# A nanobody against a DUF5615 domain-containing protein

The surface this nanobody covers on its target, a DUF5615 domain-containing protein, has three parts: the start of the chain, a helix end with the loop that follows it, and a later helix bearing hydrophobic side chains.

Target sequence: MTVRLYVDEDALDSDLVSALRARGVDVITAREASLIEQKDEVHLEYATRQGRALFSFNVGDFYRLHTGFLRGGKSHAGIILARQQRYSVGEQMRRLLKLVVTKSAEEMSNQVEYLSAWD

Starting binder: QLQLVESGGGLVQAGGSMRLSCAASRNVANMIFGWHRQAPGKQRELVAKILEDVTLYADSVKGRFTISRDNTKNTVYLQMNSLKVEDTAVYYCAATNMGINRTYWGQGTQVTVSS

The two are predicted to dock like this:
Amino acid sequence: MTVRLYVDEDALDSDLVSALRARGVDVITAREASLIEQKDEVHLEYATRQGRALFSFNVGDFYRLHTGFLRGGKSHAGIILARQQRYSVGEQMRRLLKLVVTKSAEEMSNQVEYLSAWD
Amino acid sequence: QLQLVESGGGLVQAGGSMRLSCAASRNVANMIFGWHRQAPGKQRELVAKILEDVTLYADSVKGRFTISRDNTKNTVYLQMNSLKVEDTAVYYCAATNMGINRTYWGQGTQVTVSS
């Protein structure tokens, strides 16, 4: 199964979403899911129910949720983290495409990936 | 729906080169395109993938094989250099539509590398 994405409100950029979709990546945003201003746990739970890896700039909070989920016997469909303003929209898109080409959705299960590793 | 037709296979001596082509019946620009191969008695294995200009290669072919695409011709290529006897296989092209999670397969083309 190919990786499908959920972009939370912190990483939401209409140019990024458009660029990913133009290249065939399956993306849903927090705005489209009507989850703007919800707690990070709600975003991760929603992405997980949809079988989508979550993309966010909120590194600290989602890493804590990752560890909390696994310690509590819960799973997730993957978390992809980047520092805000570290990469242009084009570079974010290119690194996300590399991840999507390289990893399956099954391989993303319960994993945390950093966009910095996907040059 | 989508038809994929491989061509360019045949017999080549070890150390030689060969270029495979895969023609798609319609635009595949937004799909993951790939080459797989299956040697006799073995499982089908990934050779290379491409999406836009992003590529991935199996370790066994890195540095020897190059995947590329020409969207104006709806065609994907596999340039195979420094061929080895162990590259002998039927080569299949594949296109994956990520939106519906569906992979389309070609019929395959035989590549035989003789020593």

All structures and binding effects here are computed predictions, with no experimental measurement behind them. Numbering runs sequentially along each chain, without an antibody scheme.

At the start, the binder's CDR1 loop touches target R23, CDR2 meets R23 and the later helix, and CDR3 lies against the target's first residues and its loop around G24. Every change is made in the binder, on the running best, which begins as the starting design.

## Design 1

Is L51→R/G99→E a predicted gain, loss or wash?

Result: A large loss. Binder L51 rests against target V101, while G99 grazes target G24 and D26. The variant has no reliable pose, so its contacts are unknown. Either new charge could be costly to bury.

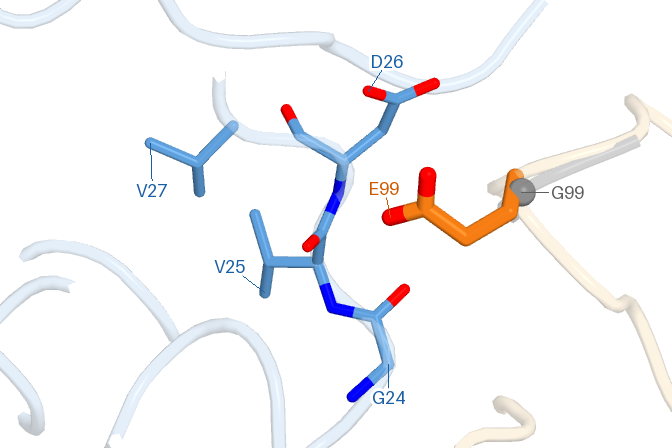
G99→E overlaid on the earlier pose, with the old residue gray, the new side chain orange and target G24–V27 blue. Dashes in these pictures mark polar contacts in a single prediction; the text goes by what most predictions agree on, which may be fewer bonds.

## Design 2

What is your verdict on L56→K: a help, a hindrance or neither for predicted binding?

Result: A hindrance. Binder L56 also lies against target V101, and the lysine variant cannot be placed with certainty. A charged tip probably suits the hydrophobic valine less well than leucine does.

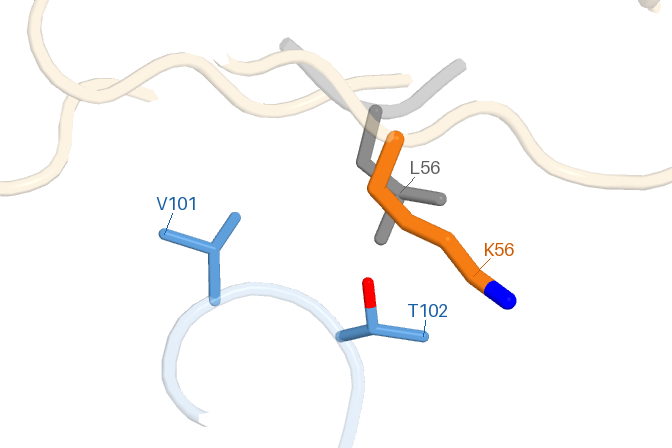
L56→K beside target V101 and T102.

## Design 3

Is the K49→F variant predicted to hold the target as well as before?

Result: No, far less well. Binder K49, in CDR2, touches target V101, and no dependable pose emerges with phenylalanine. Although valine is a hydrophobic partner, a rigid ring may not fit where a flexible chain does.

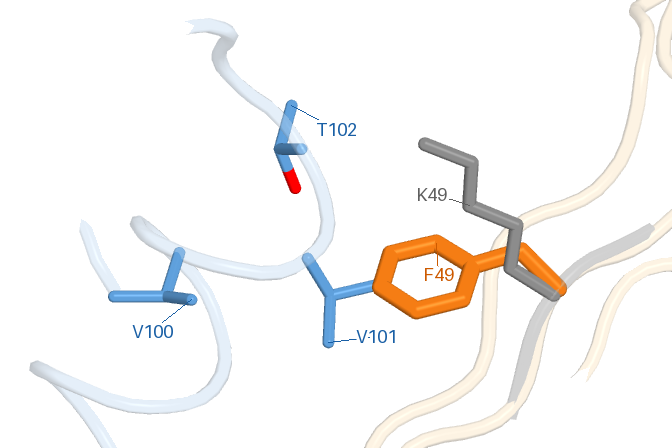
K49→F overlaid on the earlier pose, beside target V100, V101 and T102.

## Design 4

With I32→L/N101→F, is the binder expected to become less sticky toward the target?

Result: Yes, much less sticky. Binder I32, in CDR1, has no steady target contact, whereas N101, in CDR3, touches target M1 and hydrogen-bonds to the backbone of T2. Phenylalanine's side chain cannot make that bond, but the pose is uncertain and this pair does not separate the changes.

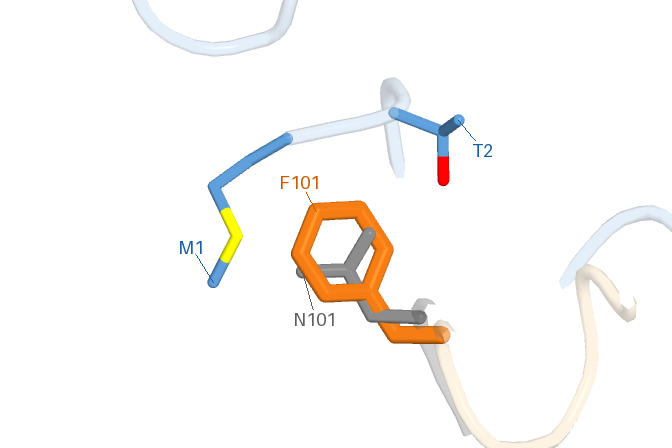
N101→F overlaid on the earlier pose, near target M1 and T2.

## Design 5

Would you expect K49→S/L51→I to loosen the binder's hold?

Result: Yes, the predicted hold loosens greatly. Both original residues contact target V101, and the variant finds no clear placement. Serine's short reach or isoleucine's branching near the backbone could spoil that fit.

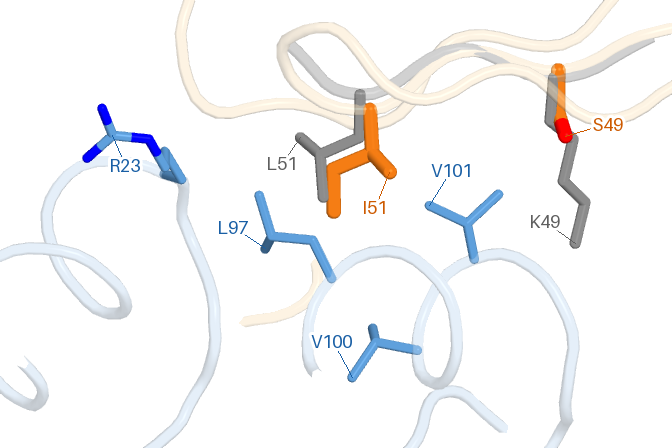
K49→S/L51→I overlaid on the earlier pose, with target R23, L97, V100 and V101.

## Design 6

Would you expect M98→Q to help the binder engage the target?

Result: No, it is predicted to hinder engagement severely. Binder M98, in CDR3, nestles against target T2, G24 and V25. Glutamine is similar in length, so its polarity may be the problem, though its contacts are unresolved.

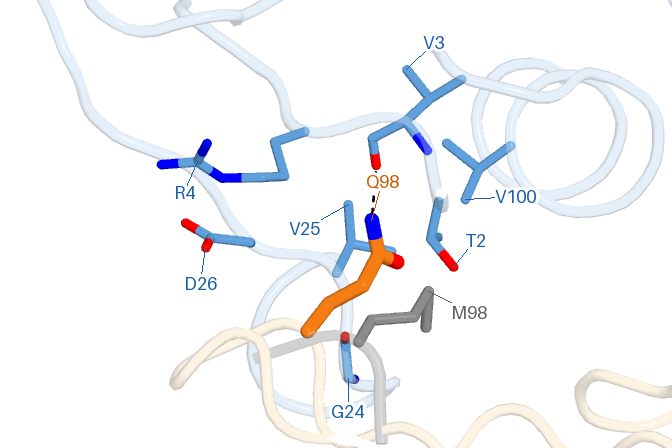
M98→Q among target residues including T2, G24 and V25.

## Design 7

A quick check on N30→Y: predicted gain, loss or wash?

Result: A loss. Binder N30, in CDR1, leans on target R23. Tyrosine can stack against arginine, but no trustworthy pose supports that here, and the ring may be too bulky.

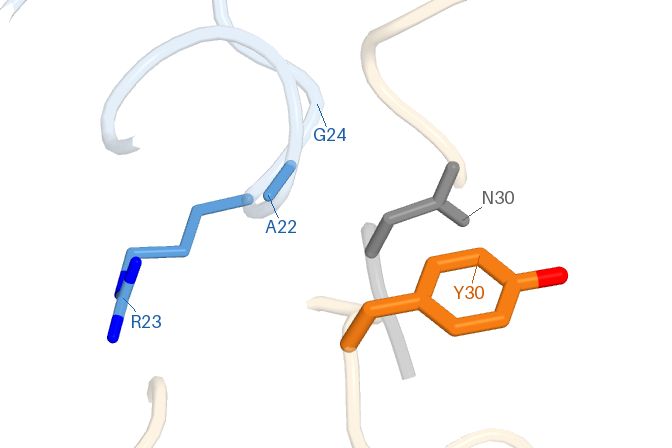
N30→Y beside target A22, R23 and G24.

## Design 8

Does M98→V help predicted binding, hinder it or do neither?

Result: It hinders it greatly. Valine is hydrophobic, but shorter than methionine and branched, so it may fail to span target T2, G24 and V25. There is no firm pose to confirm this.

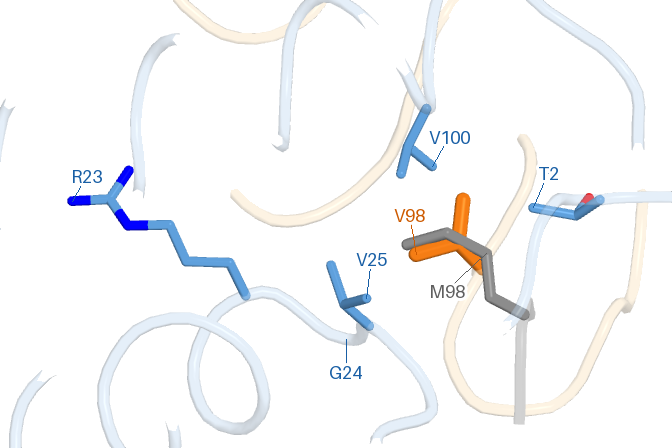
M98→V with target T2, R23, G24, V25 and V100.

## Design 9

Does the N30→E/K49→M variant keep its modelled hold on the target?

Result: No, it holds far less well. Binder N30 touches target R23, and binder K49 touches target V101. Glutamate could in principle pair with the arginine, while methionine gives up lysine's amino group. The variant's placement is unclear, and neither change can be blamed alone.

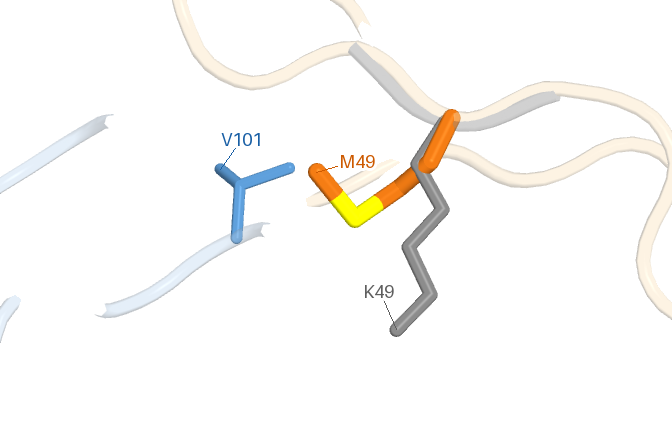
K49→M overlaid on the earlier pose, next to target V101.

## Design 10

Does N101→F alone make the binder less sticky in the prediction?

Result: Yes, much less sticky. This change is therefore harmful without I32→L. No reliable pose emerges, but losing asparagine's hydrogen bond to the backbone of target T2 is a plausible cause.

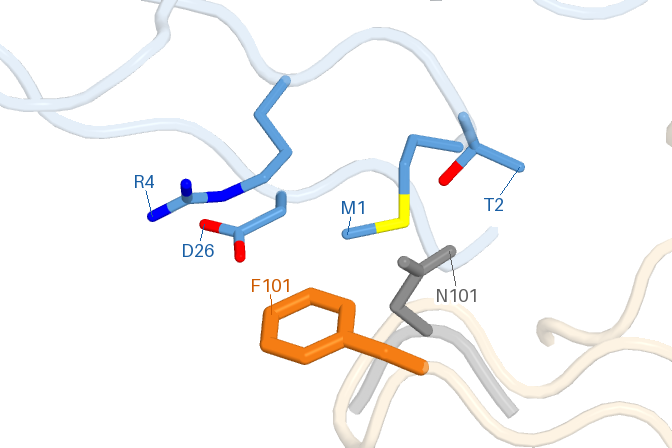
N101→F overlaid on the earlier pose, with target M1, T2, R4 and D26.

## Design 11

Should L51→W/E52→L loosen the binder's hold?

Result: Yes, the computed hold is far looser. Binder L51 meets target V101, and binder E52 forms a salt bridge with target R23. Tryptophan adds bulk and leucine removes the charge, but their separate effects and new contacts are unknown.

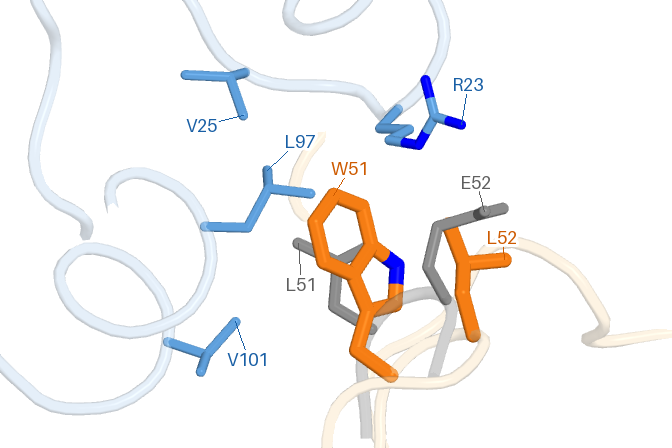
L51→W/E52→L near target R23, V25, L97 and V101.

## Design 12

Is M98→Y likely to help the binder engage?

Result: No, predicted engagement is far poorer. Methionine's contacts with target T2, G24 and V25 give way to an uncertain pose. Together with the glutamine and valine results, this suggests a site suited to a slender, flexible, nonpolar chain.

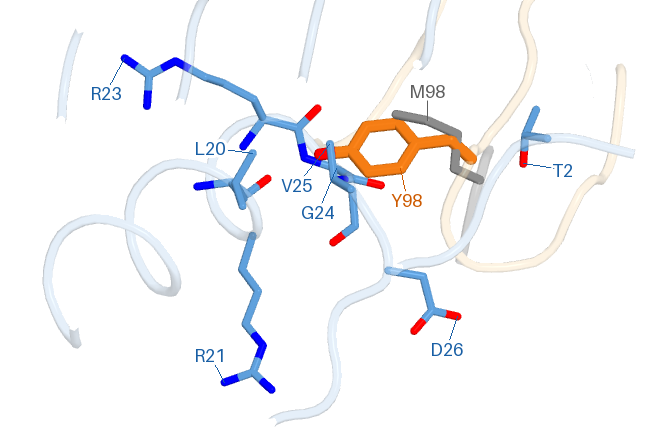
M98→Y overlaid on the earlier pose, with target residues including T2, G24 and V25.

## Design 13

How does M98→Y/G99→Y come out: predicted gain, loss or wash?

Result: A large loss. Two rings replace binder residues facing the target's G24–D26 loop, and no convincing placement results. M98→Y already fares badly alone, and the second tyrosine does not rescue it. The starting design remains the running best.

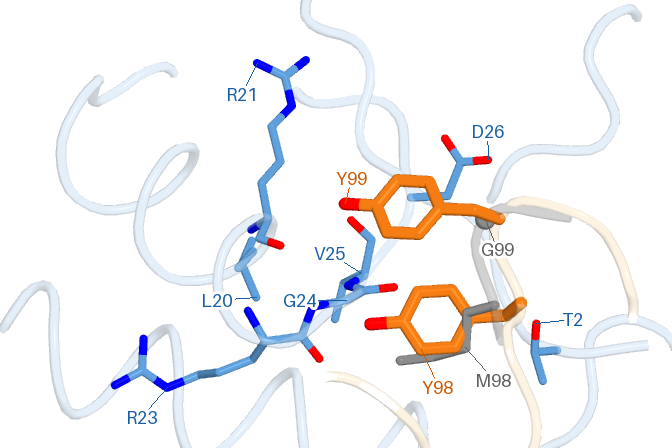
M98→Y/G99→Y overlaid on the earlier pose, with target residues including T2 and R23–D26.

## Design 14

What is your verdict on N101→Q: a predicted help, a hindrance or neither?

Result: A large help. Binder Q101 keeps asparagine's contact with target M1 and its hydrogen bond to the T2 backbone, and adds packing and further hydrogen bonding with T2. The extra methylene appears to bring the amide into better reach. This design becomes the running best.

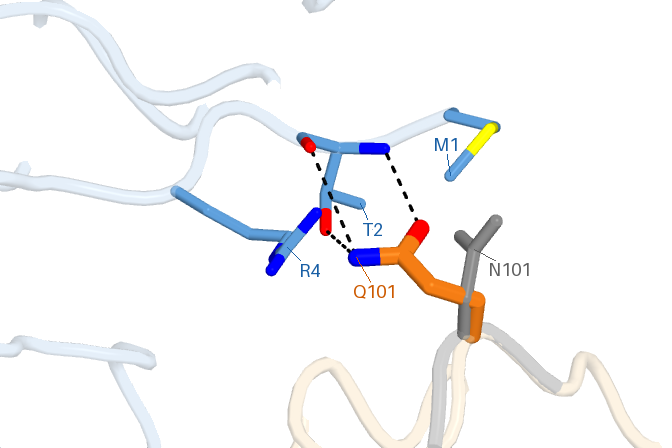
N101→Q beside target M1, T2 and R4.

## Design 15

Is the E52→R/G99→I variant expected to hold on as well as the running best?

Result: Yes, and even better. Binder R52 loses glutamate's salt bridge and puts like charges close together, yet still touches target R23 and hydrogen-bonds to the backbone of target A22. Binder I99 rests on target D26, which glycine only brushed, and binder N30 gains contact with target G24. Either change could drive the gain, and both carry forward.

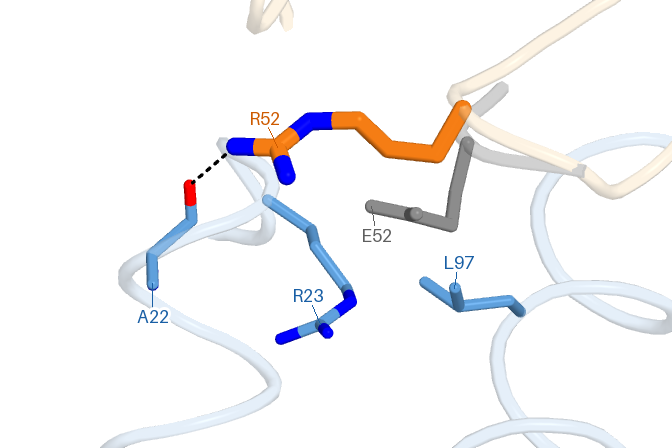
E52→R with target A22, R23 and L97.

## Design 16

With R52→A, is the binder predicted to become less sticky?

Result: No, it becomes stickier. Binder A52 still touches target R23, but gives up the bond to target A22. Binder N30 loses its own bond to that backbone and its contact with target G24, while binder L51 shifts from target V101 to L97. Relief of charge repulsion may outweigh the losses. This is the new running best.

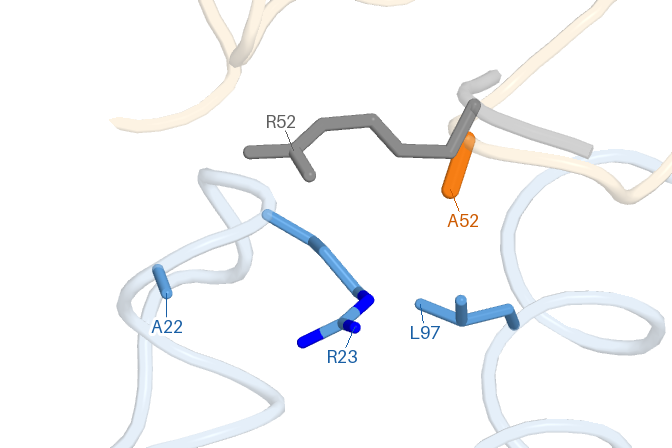
R52→A with target A22, R23 and L97.

## Design 17

Would you expect Q101→H to loosen the hold?

Result: Yes, the predicted hold loosens. Binder H101 touches target M1 and R4 but lacks glutamine's packing and hydrogen bonds with target T2, and binder N30 loses contact with target R23. The ring probably cannot reproduce the amide's geometry. Q101 stays.

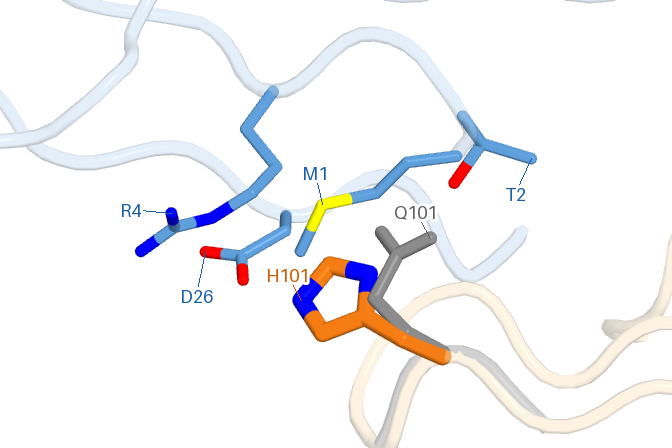
Q101→H near target M1, T2, R4 and D26.

## Design 18

Would you expect V54→L to help engagement?

Result: No, it is predicted to hinder it. Binder L54, in CDR2, keeps valine's contacts with target L97 and K98 and adds V101. However, binder T55 loses its backbone hydrogen bond to target K98, binder N30 leaves target R23, and binder L51 moves from target L97 back to V101. The larger side chain may displace the loop. V54 stays.

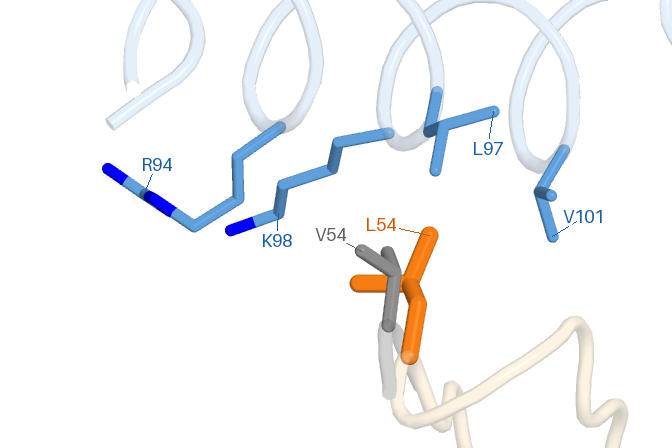
V54→L beside target R94, L97, K98 and V101.

## The overall best

Design 16 ranks highest, with predicted binding far better than the start and a confidently modelled interface. Relative to the start, it carries E52→A/G99→I/N101→Q.

Final binder: QLQLVESGGGLVQAGGSMRLSCAASRNVANMIFGWHRQAPGKQRELVAKILADVTLYADSVKGRFTISRDNTKNTVYLQMNSLKVEDTAVYYCAATNMIIQRTYWGQGTQVTVSS

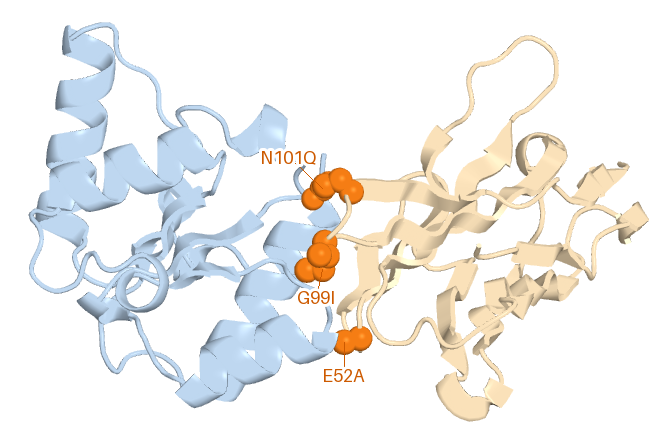
The final complex, with the target pale blue, the binder pale orange and the side chains changed by E52→A/G99→I/N101→Q as orange spheres.

## What this target wants from a binder

In CDR3, the predictions favor glutamine at 101 to hydrogen-bond with target T2, and methionine at 98 to lie against target T2, G24 and V25. Isoleucine at 99 contacts target D26, though its benefit is never isolated.

Along the later helix, they favor keeping CDR2's fit: moderately sized hydrophobic residues at binder 51, 54 and 56 cover target L97, K98, V101 and T102. The backbone of binder T55 bonds to target K98, and binder K49 bonds to the backbone of target V101. Beside target R23, alanine is preferred to arginine at binder 52, and asparagine to tyrosine at binder 30.

The predictions argue against the rings tried at binder 30, 49, 98 and 101, a polar or short branched residue at 98, lysine at 56 and extra bulk at 54. An added contact can come at the expense of neighboring ones, so judge each change across the whole interface.